The target is the ribonuclease VapC from Spirochaetales, possibly just one domain of it: MEYLCDTNVVGELMRREPDPRLLQWFRTMDRVFISVITVEETLFGLRRKGLVHKEAWFRRFLLGAAEVVPVDGETAAWAGERRGEHAAAGMTRTQADALIAACAWRRGLVVATRNVRDFEGYGLPVFNPFDQR

The starting binder is an antibody Fv: VH: EVQLQESGPSLVKPSQTLSLTCSVTGDSVTNHSWSWIRKFPGNKLEYMGYISRFGIPLYHPSLKSRISITRDTSKNQYYLQLNSVTTEDTATYYCASRRRPVWGAGTTVTVSS VL: DIVLTQSPATLSVTPGDSVSLSCRASQSIRKNLHWYQQKSHESPRLLIKYASERASGIPSRFSGSGSGTDFTLSINSVETEDFGMYFCQQNYKRIWTFGGGTKLEIK

Predicted structure:
Amino acid sequence: MEYLCDTNVVGELMRREPDPRLLQWFRTMDRVFISVITVEETLFGLRRKGLVHKEAWFRRFLLGAAEVVPVDGETAAWAGERRGEHAAAGMTRTQADALIAACAWRRGLVVATRNVRDFEGYGLPVFNPFDQR
Amino acid sequence: EVQLQESGPSLVKPSQTLSLTCSVTGDSVTNHSWSWIRKFPGNKLEYMGYISRFGIPLYHPSLKSRISITRDTSKNQYYLQLNSVTTEDTATYYCASRRRPVWGAGTTVTVSS
Amino acid sequence: DIVLTQSPATLSVTPGDSVSLSCRASQSIRKNLHWYQQKSHESPRLLIKYASERASGIPSRFSGSGSGTDFTLSINSVETEDFGMYFCQQNYKRIWTFGGGTKLEIK
């Protein structure tokens, strides 16, 4: 299985002492995927707080260990359809989470997240790298 | 441009260890994950395993008891070691990157008395 | 263990014919199916990734379709350089598996 990491997993990897379970898992991967949405969210947060060293790390991560998944028309349509279906059923989803899930759908990826409930209901495999089997 | 070249013996006796080297040029061995793949007579392909960019291997479960994949970052090489070979290990062995992917030319190894 | 079953084992065609090759997975692999060409004495060459995306430099006569368990590689108007072996490969799991291959040969 290849994995698409949500924004919070990427945030944890940038910490000085990341959760050792996450790090052990990450080091066995040949690469991880992240949504273009995660790129925007991460750089927004880092630039807003002036975290220059973490920004440098994240740019190296983008060049090496990560592959970025874009949002094309098919990806956007799927995200809108799923988010709309969830809203009609009384479940409010953020646009960002819906687009992240759609990127995982588009490339056949497992969503790696600490917050499994945020990605339930999309029909996608979800994995918590902080809570190993 | 990444290029891969396999090297090692063309003949190995049963019960011995098969050892192969993949020499990588055009990029650092630490920048990618690297595979060993073999093609048996009759054109069946088997993925043997890989070594991650962090030096951590993952192996096919059927080979786990006798396979080792390692690397040497100073020589820009990675290696296959397959213990206790039999004639059923006769194959063409390829090294390959996991991205793009790029394949070596392959090296044929015969296991025979 | 994800088994990929390719059919037919051999296709004999004349240059200019259009052909379809089948790959069937033993379980759903969503869109995680890739197609390779291997000519005699050459290493495998990626043609199609993620069921339908042509790899860089691959002629438009090659196309792929399918998802889940059933996948097709199509070659519109086979050219003389297209003869050789064709393999499907899954990366739904980190340990890849390959199909048994289809040989495309001149009639």

The site centers on a target loop carrying Asp30. Nearby lie a helix with Phe26 and Arg27, a helix end at Gly64 and Ala65, and a basic patch at Arg106 and Arg107. The antibody's VH loops cover Asp30 and the two helical patches, while VL faces the basic patch and the target's N-terminus.

Antibody residues carry a VH or VL label and are numbered sequentially along each chain; unlabeled residues belong to the target. Each mutant is compared with the reference, the best design so far. All structures and binding effects here are computed, and only experiments could confirm them.

## Mutant 1: VH Ser33Lys

VH Ser33Lys, in CDR-H1, lowers predicted affinity. The serine only grazes target Asp30. Lysine could in principle pair with that acid, but the mutant cannot be placed reliably on the target, so its contacts are unknown.

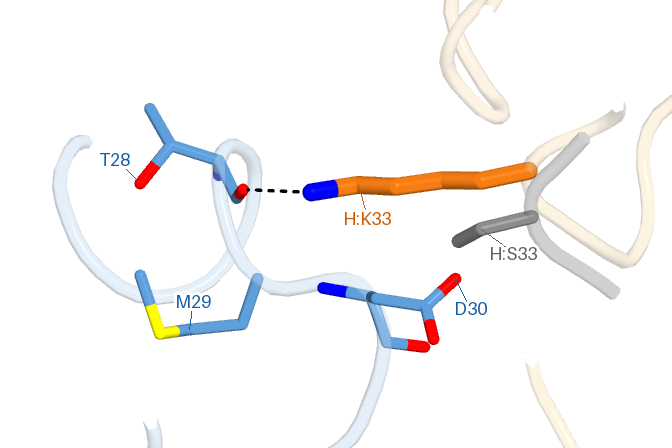
VH Ser33Lys, with the old side chain in gray, the new one in orange, and target Thr28, Met29 and Asp30 in blue. These views use one predicted model apiece and draw its polar contacts as dashes; the description keeps to bonds found in a majority of the models.

## Mutant 2: VL Arg94Asn

With VL Arg94Asn in CDR-L3, predicted affinity is about the same. The arginine brushes target Thr28 and the asparagine finds no lasting partner, so little seems to be at stake. The starting design remains the reference.

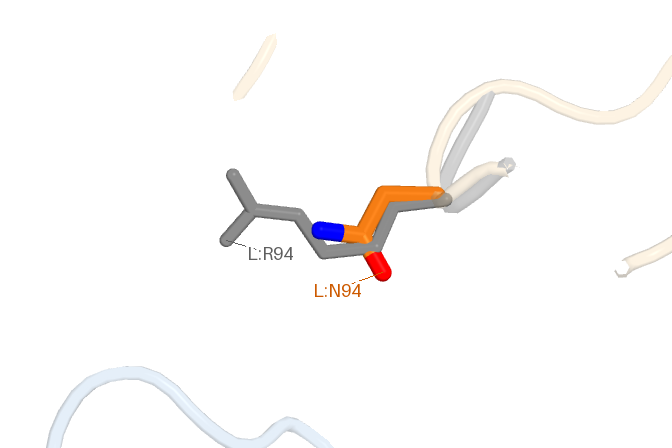
VL Arg94Asn, with the old binder overlaid on the new pose and no target residue near enough to draw.

## Mutant 3: VL Arg30Tyr

VL Arg30Tyr, in CDR-L1, gives higher predicted affinity and becomes the reference. Both side chains rest against target Gly108, but tyrosine offers a broad, neutral ring, which may suit the neighboring basic patch better than another positive charge. Across the interface, VH Ser33 also gains a hydrogen bond to target Asp30.

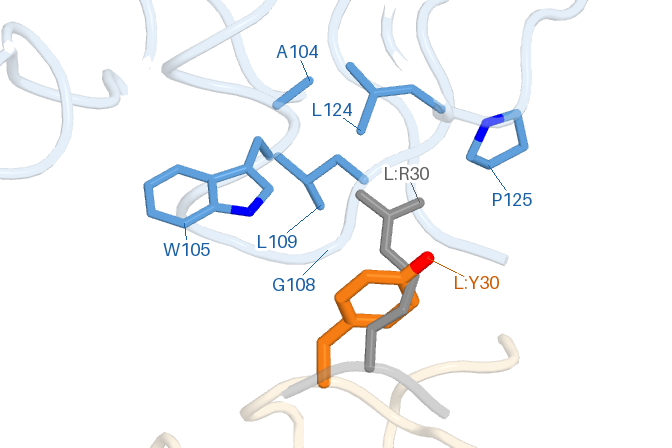
VL Arg30Tyr beside target Trp105, Gly108, Leu109, Leu124 and Pro125.

## Mutant 4: VH Arg53Leu and VL Tyr30Ala

Combining VH Arg53Leu in CDR-H2 with VL Tyr30Ala leaves predicted affinity essentially level, and neither is kept. Leucine gives up the arginine's hydrogen bonds to the backbone of target Asp30 and Gly64, and lies against Asp30 and Ala65. Alanine only skims Arg106 through Gly108. Nearby, VH Arg99 gains a bond to the backbone of Leu62, while VH Ile56 loses its packing with Arg27. Gains and losses may cancel, but the two changes cannot be separated.

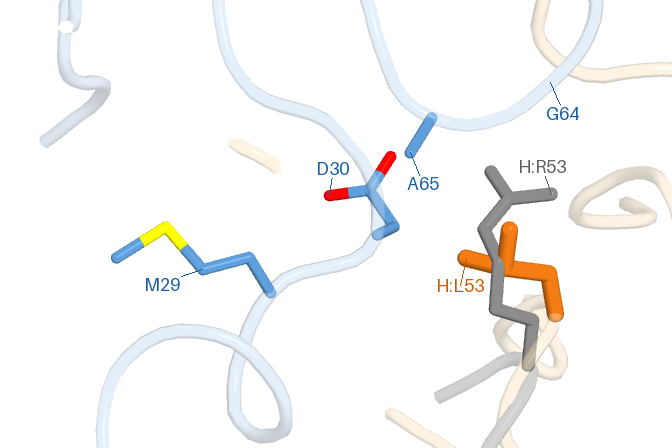
VH Arg53Leu with target Met29, Asp30, Gly64 and Ala65.

## Mutant 5: VH Arg53Ile and VH Ile56Val

The CDR-H2 pair VH Arg53Ile and VH Ile56Val sends predicted affinity far lower. In the reference, the arginine bonds to the target backbone and VH Ile56 leans on Arg27 and Thr28. The replacements are shorter, but the modeled complex is too uncertain to show what they do or which is responsible.

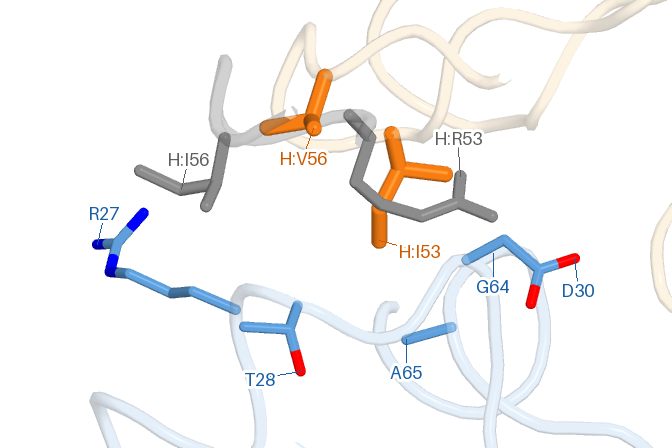
VH Arg53Ile and VH Ile56Val with target Arg27, Thr28, Asp30, Gly64 and Ala65.

## Mutant 6: VL Lys31Gln

After VL Lys31Gln in CDR-L1, predicted affinity is far higher, and this mutant takes over as the reference. The lysine holds a positive charge close to target Arg106. Glutamine, polar but neutral, settles against Arg106 and hydrogen-bonds to Arg107, so relief of repulsion is a likely explanation.

The VH contacts shift too. VH Arg99 gains a salt bridge to Glu67, VH Arg100 bonds to the backbone of Leu63, and VH Ser52 meets Asp30 as VH Ser33 lets go of it.

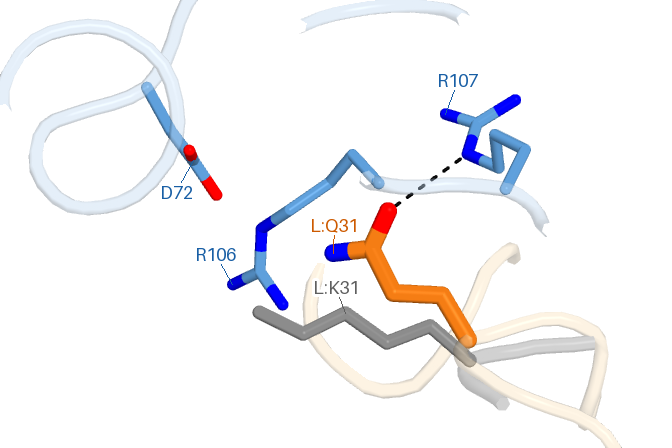
VL Lys31Gln near target Asp72, Arg106 and Arg107, with the old binder overlaid on the new pose.

## Mutant 7: VH Arg53Phe

VH Arg53Phe results in lower predicted affinity. The arginine now simply rests on target Ala65, while the ring touches both Ala65 and Asp30, and VL Arg94 gains a bond to the backbone of Thr28. These contacts do not explain the decline.

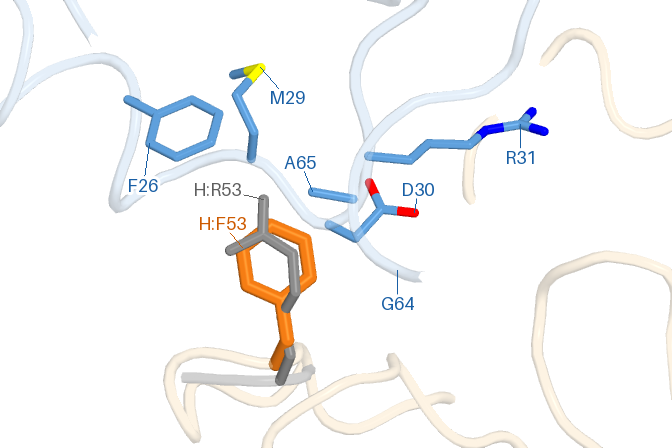
VH Arg53Phe among target Phe26, Met29, Asp30, Arg31, Gly64 and Ala65.

## Mutant 8: VH Arg53Lys

For VH Arg53Lys, predicted affinity is much lower. Lysine keeps the charge but trades contact with target Ala65 for a hydrogen bond to the backbone of Gly64. Although VH Ser33 and VH Tyr50 gain bonds, VH Arg99 and VH Arg100 both lose theirs to the backbone of Leu63. A conservative swap in one loop may thus loosen the grip of another.

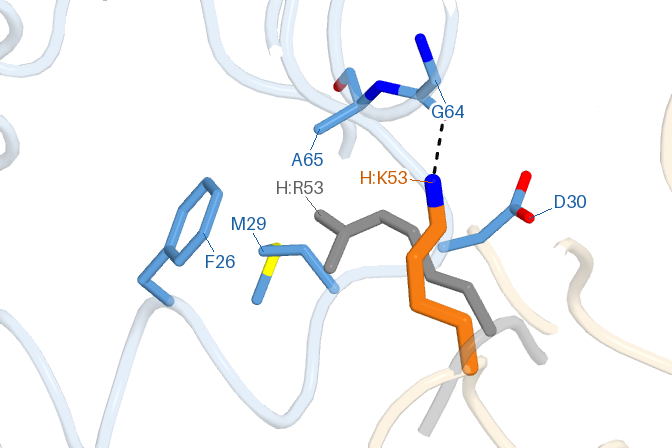
VH Arg53Lys with target Phe26, Met29, Asp30, Gly64 and Ala65.

## Mutant 9: VH Phe54Trp and VL Tyr92Leu

VH Phe54Trp in CDR-H2 and VL Tyr92Leu in CDR-L3 together make little difference to predicted affinity, and the reference stands. Tryptophan covers target Phe26 and Arg27 as phenylalanine does, adding a hydrogen bond to the backbone of Met29. At VL 92, either residue makes only glancing contact with Glu2, Arg107 and Gly108. A new hydrogen bond need not bring a net gain, since its partners must first give up water.

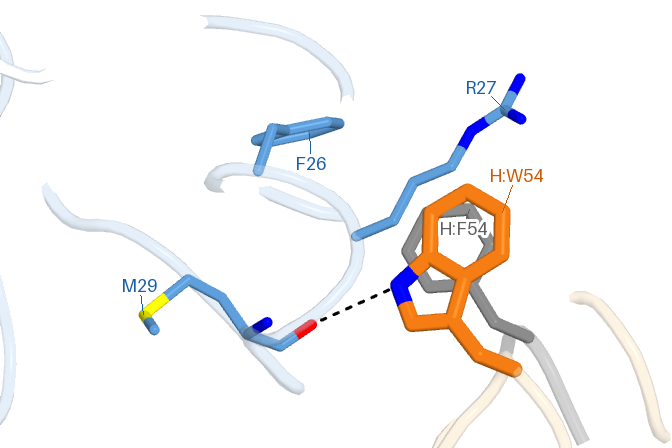
VH Phe54Trp beside target Phe26, Arg27 and Met29.

## Mutant 10: VH Tyr50Leu and VH Arg53Phe

Pairing VH Tyr50Leu with VH Arg53Phe in CDR-H2 yields higher predicted affinity, and both changes enter the reference. Leucine keeps the tyrosine's contact with target Asp30. Where the arginine meets only Ala65, the phenylalanine now nestles among Phe26, Met29, Asp30 and Ala65, a largely nonpolar surface suited to a ring. VH Arg99 loses its salt bridge to Glu67 but stays against it.

On the same reference, VH Arg53Phe alone is unfavorable, so the leucine matters here, perhaps by making room for the loop to settle. It is never tested without the phenylalanine.

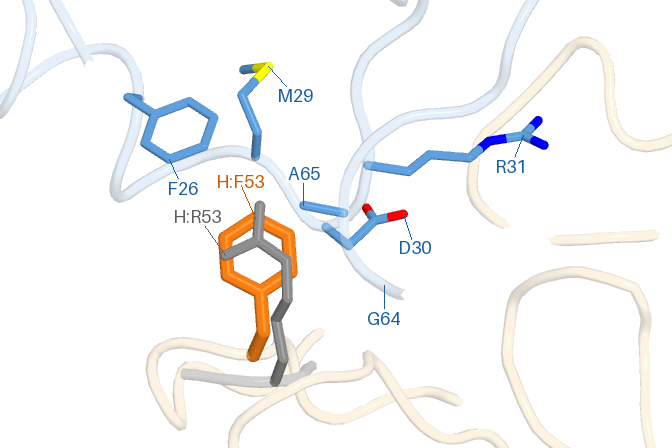
VH Arg53Phe with target Phe26, Met29, Asp30, Arg31, Gly64 and Ala65.

## Mutant 11: VH Leu50Met

VH Leu50Met brings predicted affinity down. Both residues lie against target Asp30, and the mutant even recovers the salt bridge from VH Arg99 to Glu67. The contacts offer no clear cause, though compact leucine may fit here better than a longer, more flexible chain.

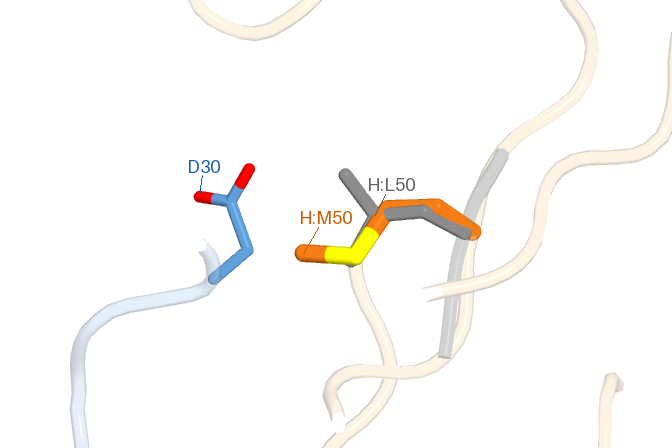
VH Leu50Met next to target Asp30.

## Mutant 12: VH Ser52Leu and VL Tyr92Trp

With VH Ser52Leu in CDR-H2 and VL Tyr92Trp, predicted affinity falls sharply. The serine sits against target Asp30 and the tyrosine against Gly108. Both changes add bulk where the surfaces already meet, so crowding is plausible, but no trustworthy pose emerges and neither change can be singled out.

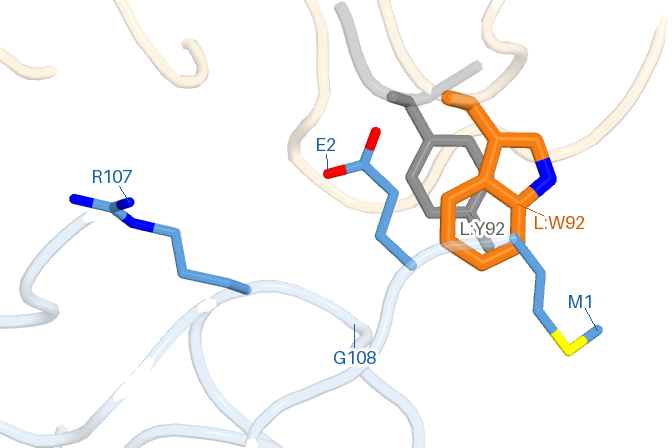
VL Tyr92Trp with target Met1, Glu2, Arg107 and Gly108.

## Mutant 13: VH Arg98Lys

VH Arg98Lys, in CDR-H3, has about the same predicted affinity and is not carried forward. Lysine preserves the salt bridge to target Asp30 while avoiding the arginine's close approach to Arg31. Either positive side chain appears able to do the job.

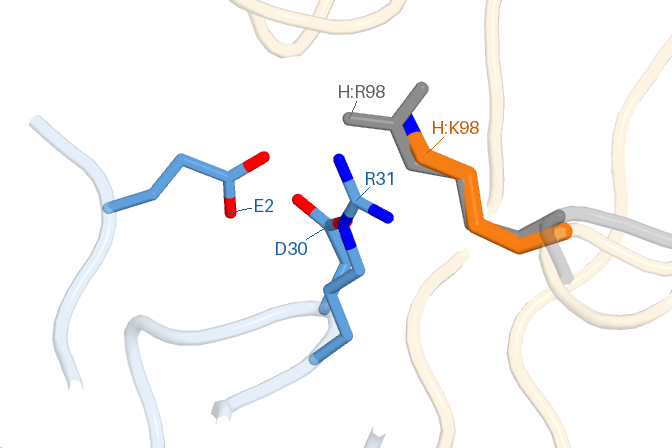
VH Arg98Lys near target Glu2, Asp30 and Arg31.

## Mutant 14: VH Asp27Gln

Under VH Asp27Gln in CDR-H1, predicted affinity hardly moves, so the aspartate stays. Its salt bridge to target Arg60 gives way to a faint touch between glutamine and Leu63. That bridge seems to contribute little, as is common for charge pairs exposed to water.

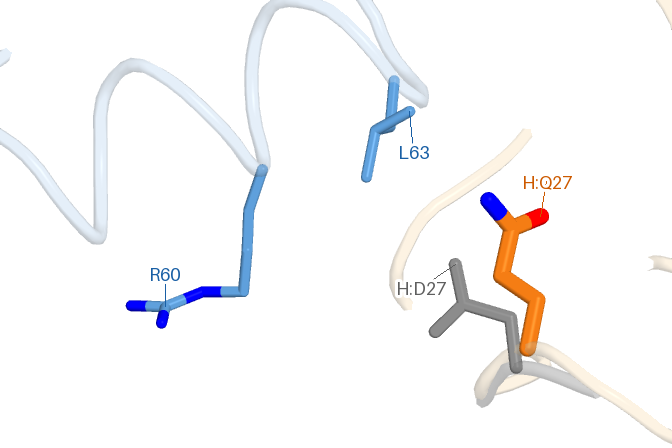
VH Asp27Gln with target Arg60 and Leu63.

## Mutant 15: VH Ser33Lys

On the current reference, VH Ser33Lys makes predicted affinity far lower. The serine now fits against target Asp30 and hydrogen-bonds to its backbone. Lysine still touches Asp30 but bonds to the backbone of Gly64, which VH Arg99 releases. VH Phe53 also loses Phe26 and Asp30. The long side chain appears to displace its neighbors, in keeping with its poor showing in mutant 1.

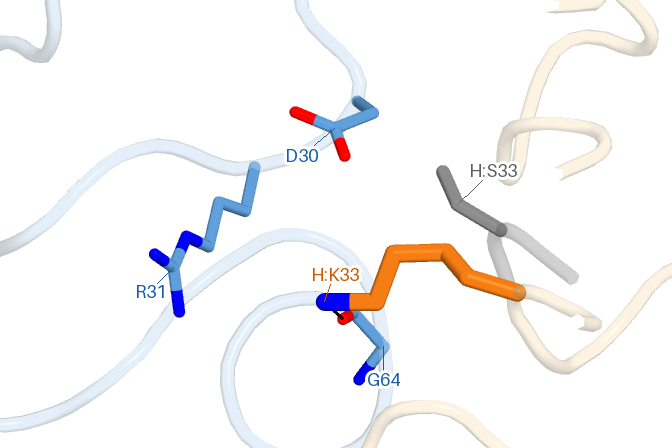
VH Ser33Lys with target Asp30, Arg31 and Gly64.

## Mutant 16: VH Ser33Pro and VH Ile56Leu

VH Ser33Pro plus VH Ile56Leu gives lower predicted affinity. Proline cannot donate a hydrogen bond, and it replaces the serine's hold on target Asp30 with light contact at Asp30 and Gly64. At VH 56, both residues just reach Arg27. The contacts point toward the proline, although the pair does not isolate it.

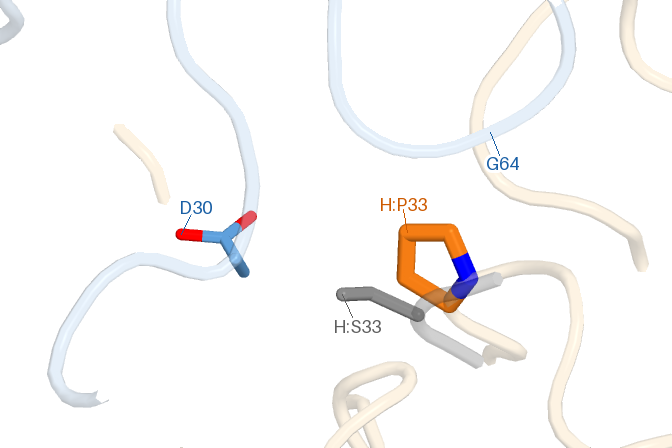
VH Ser33Pro beside target Asp30 and Gly64.

## Mutant 17: VH Arg99Tyr

The CDR-H3 change VH Arg99Tyr reduces predicted affinity. Arginine hydrogen-bonds to the backbone of target Leu62, Leu63, Gly64 and Ala66. Tyrosine keeps the contact with Glu67 but bonds only to Gly64. The C-terminal end of a helix exposes carbonyl oxygens, which probably suit arginine's positive, donor-rich tip better than a lone hydroxyl.

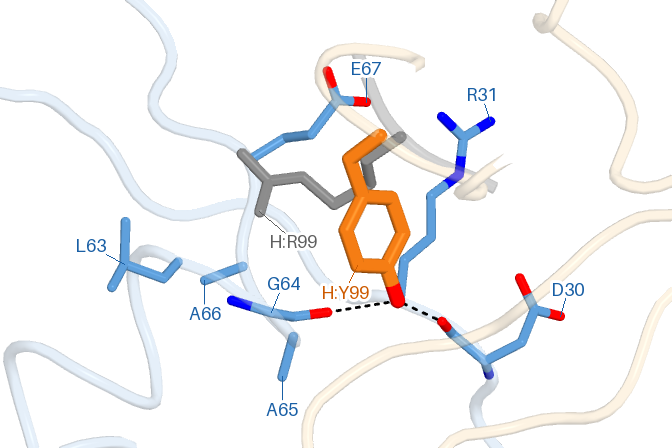
VH Arg99Tyr with target Asp30, Arg31 and Leu63 through Glu67.

## The final design

The best design is mutant 10, which carries VH Tyr50Leu, VH Arg53Phe, VL Arg30Tyr and VL Lys31Gln. Its predicted affinity is far higher than that of the start, and its interface is modeled with confidence.

Its sequence is: VH: EVQLQESGPSLVKPSQTLSLTCSVTGDSVTNHSWSWIRKFPGNKLEYMGLISFFGIPLYHPSLKSRISITRDTSKNQYYLQLNSVTTEDTATYYCASRRRPVWGAGTTVTVSS VL: DIVLTQSPATLSVTPGDSVSLSCRASQSIYQNLHWYQQKSHESPRLLIKYASERASGIPSRFSGSGSGTDFTLSINSVETEDFGMYFCQQNYKRIWTFGGGTKLEIK

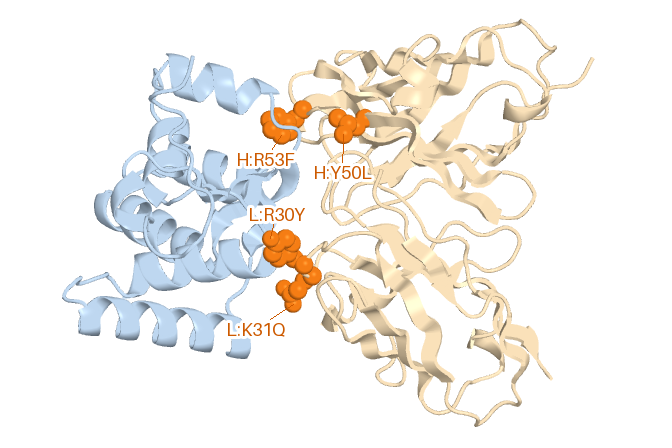
The final complex, with the target in pale blue, the binder in pale orange and the side chains that differ from the start as orange spheres.

## What this target wants

Opposite the target's Arg106 and Arg107, the predictions favor neutral residues over positive ones: tyrosine at VL 30 and especially glutamine at VL 31. Positive charge belongs at VH 98, where arginine or lysine pairs with Asp30, and at VH 99, where arginine caps the helix end around Gly64.

The surface around target Phe26 suits aromatic rings at VH 53 and VH 54, though VH Phe53 is favored only alongside VH Leu50, which outperforms tyrosine and methionine in that setting. Close to Asp30, the predictions favor a small hydrogen-bonding serine at VH 33 and, less certainly, another serine at VH 52. They argue against lysine at VH 33 or VH 53, and against adding bulk that disturbs the close fit around Asp30.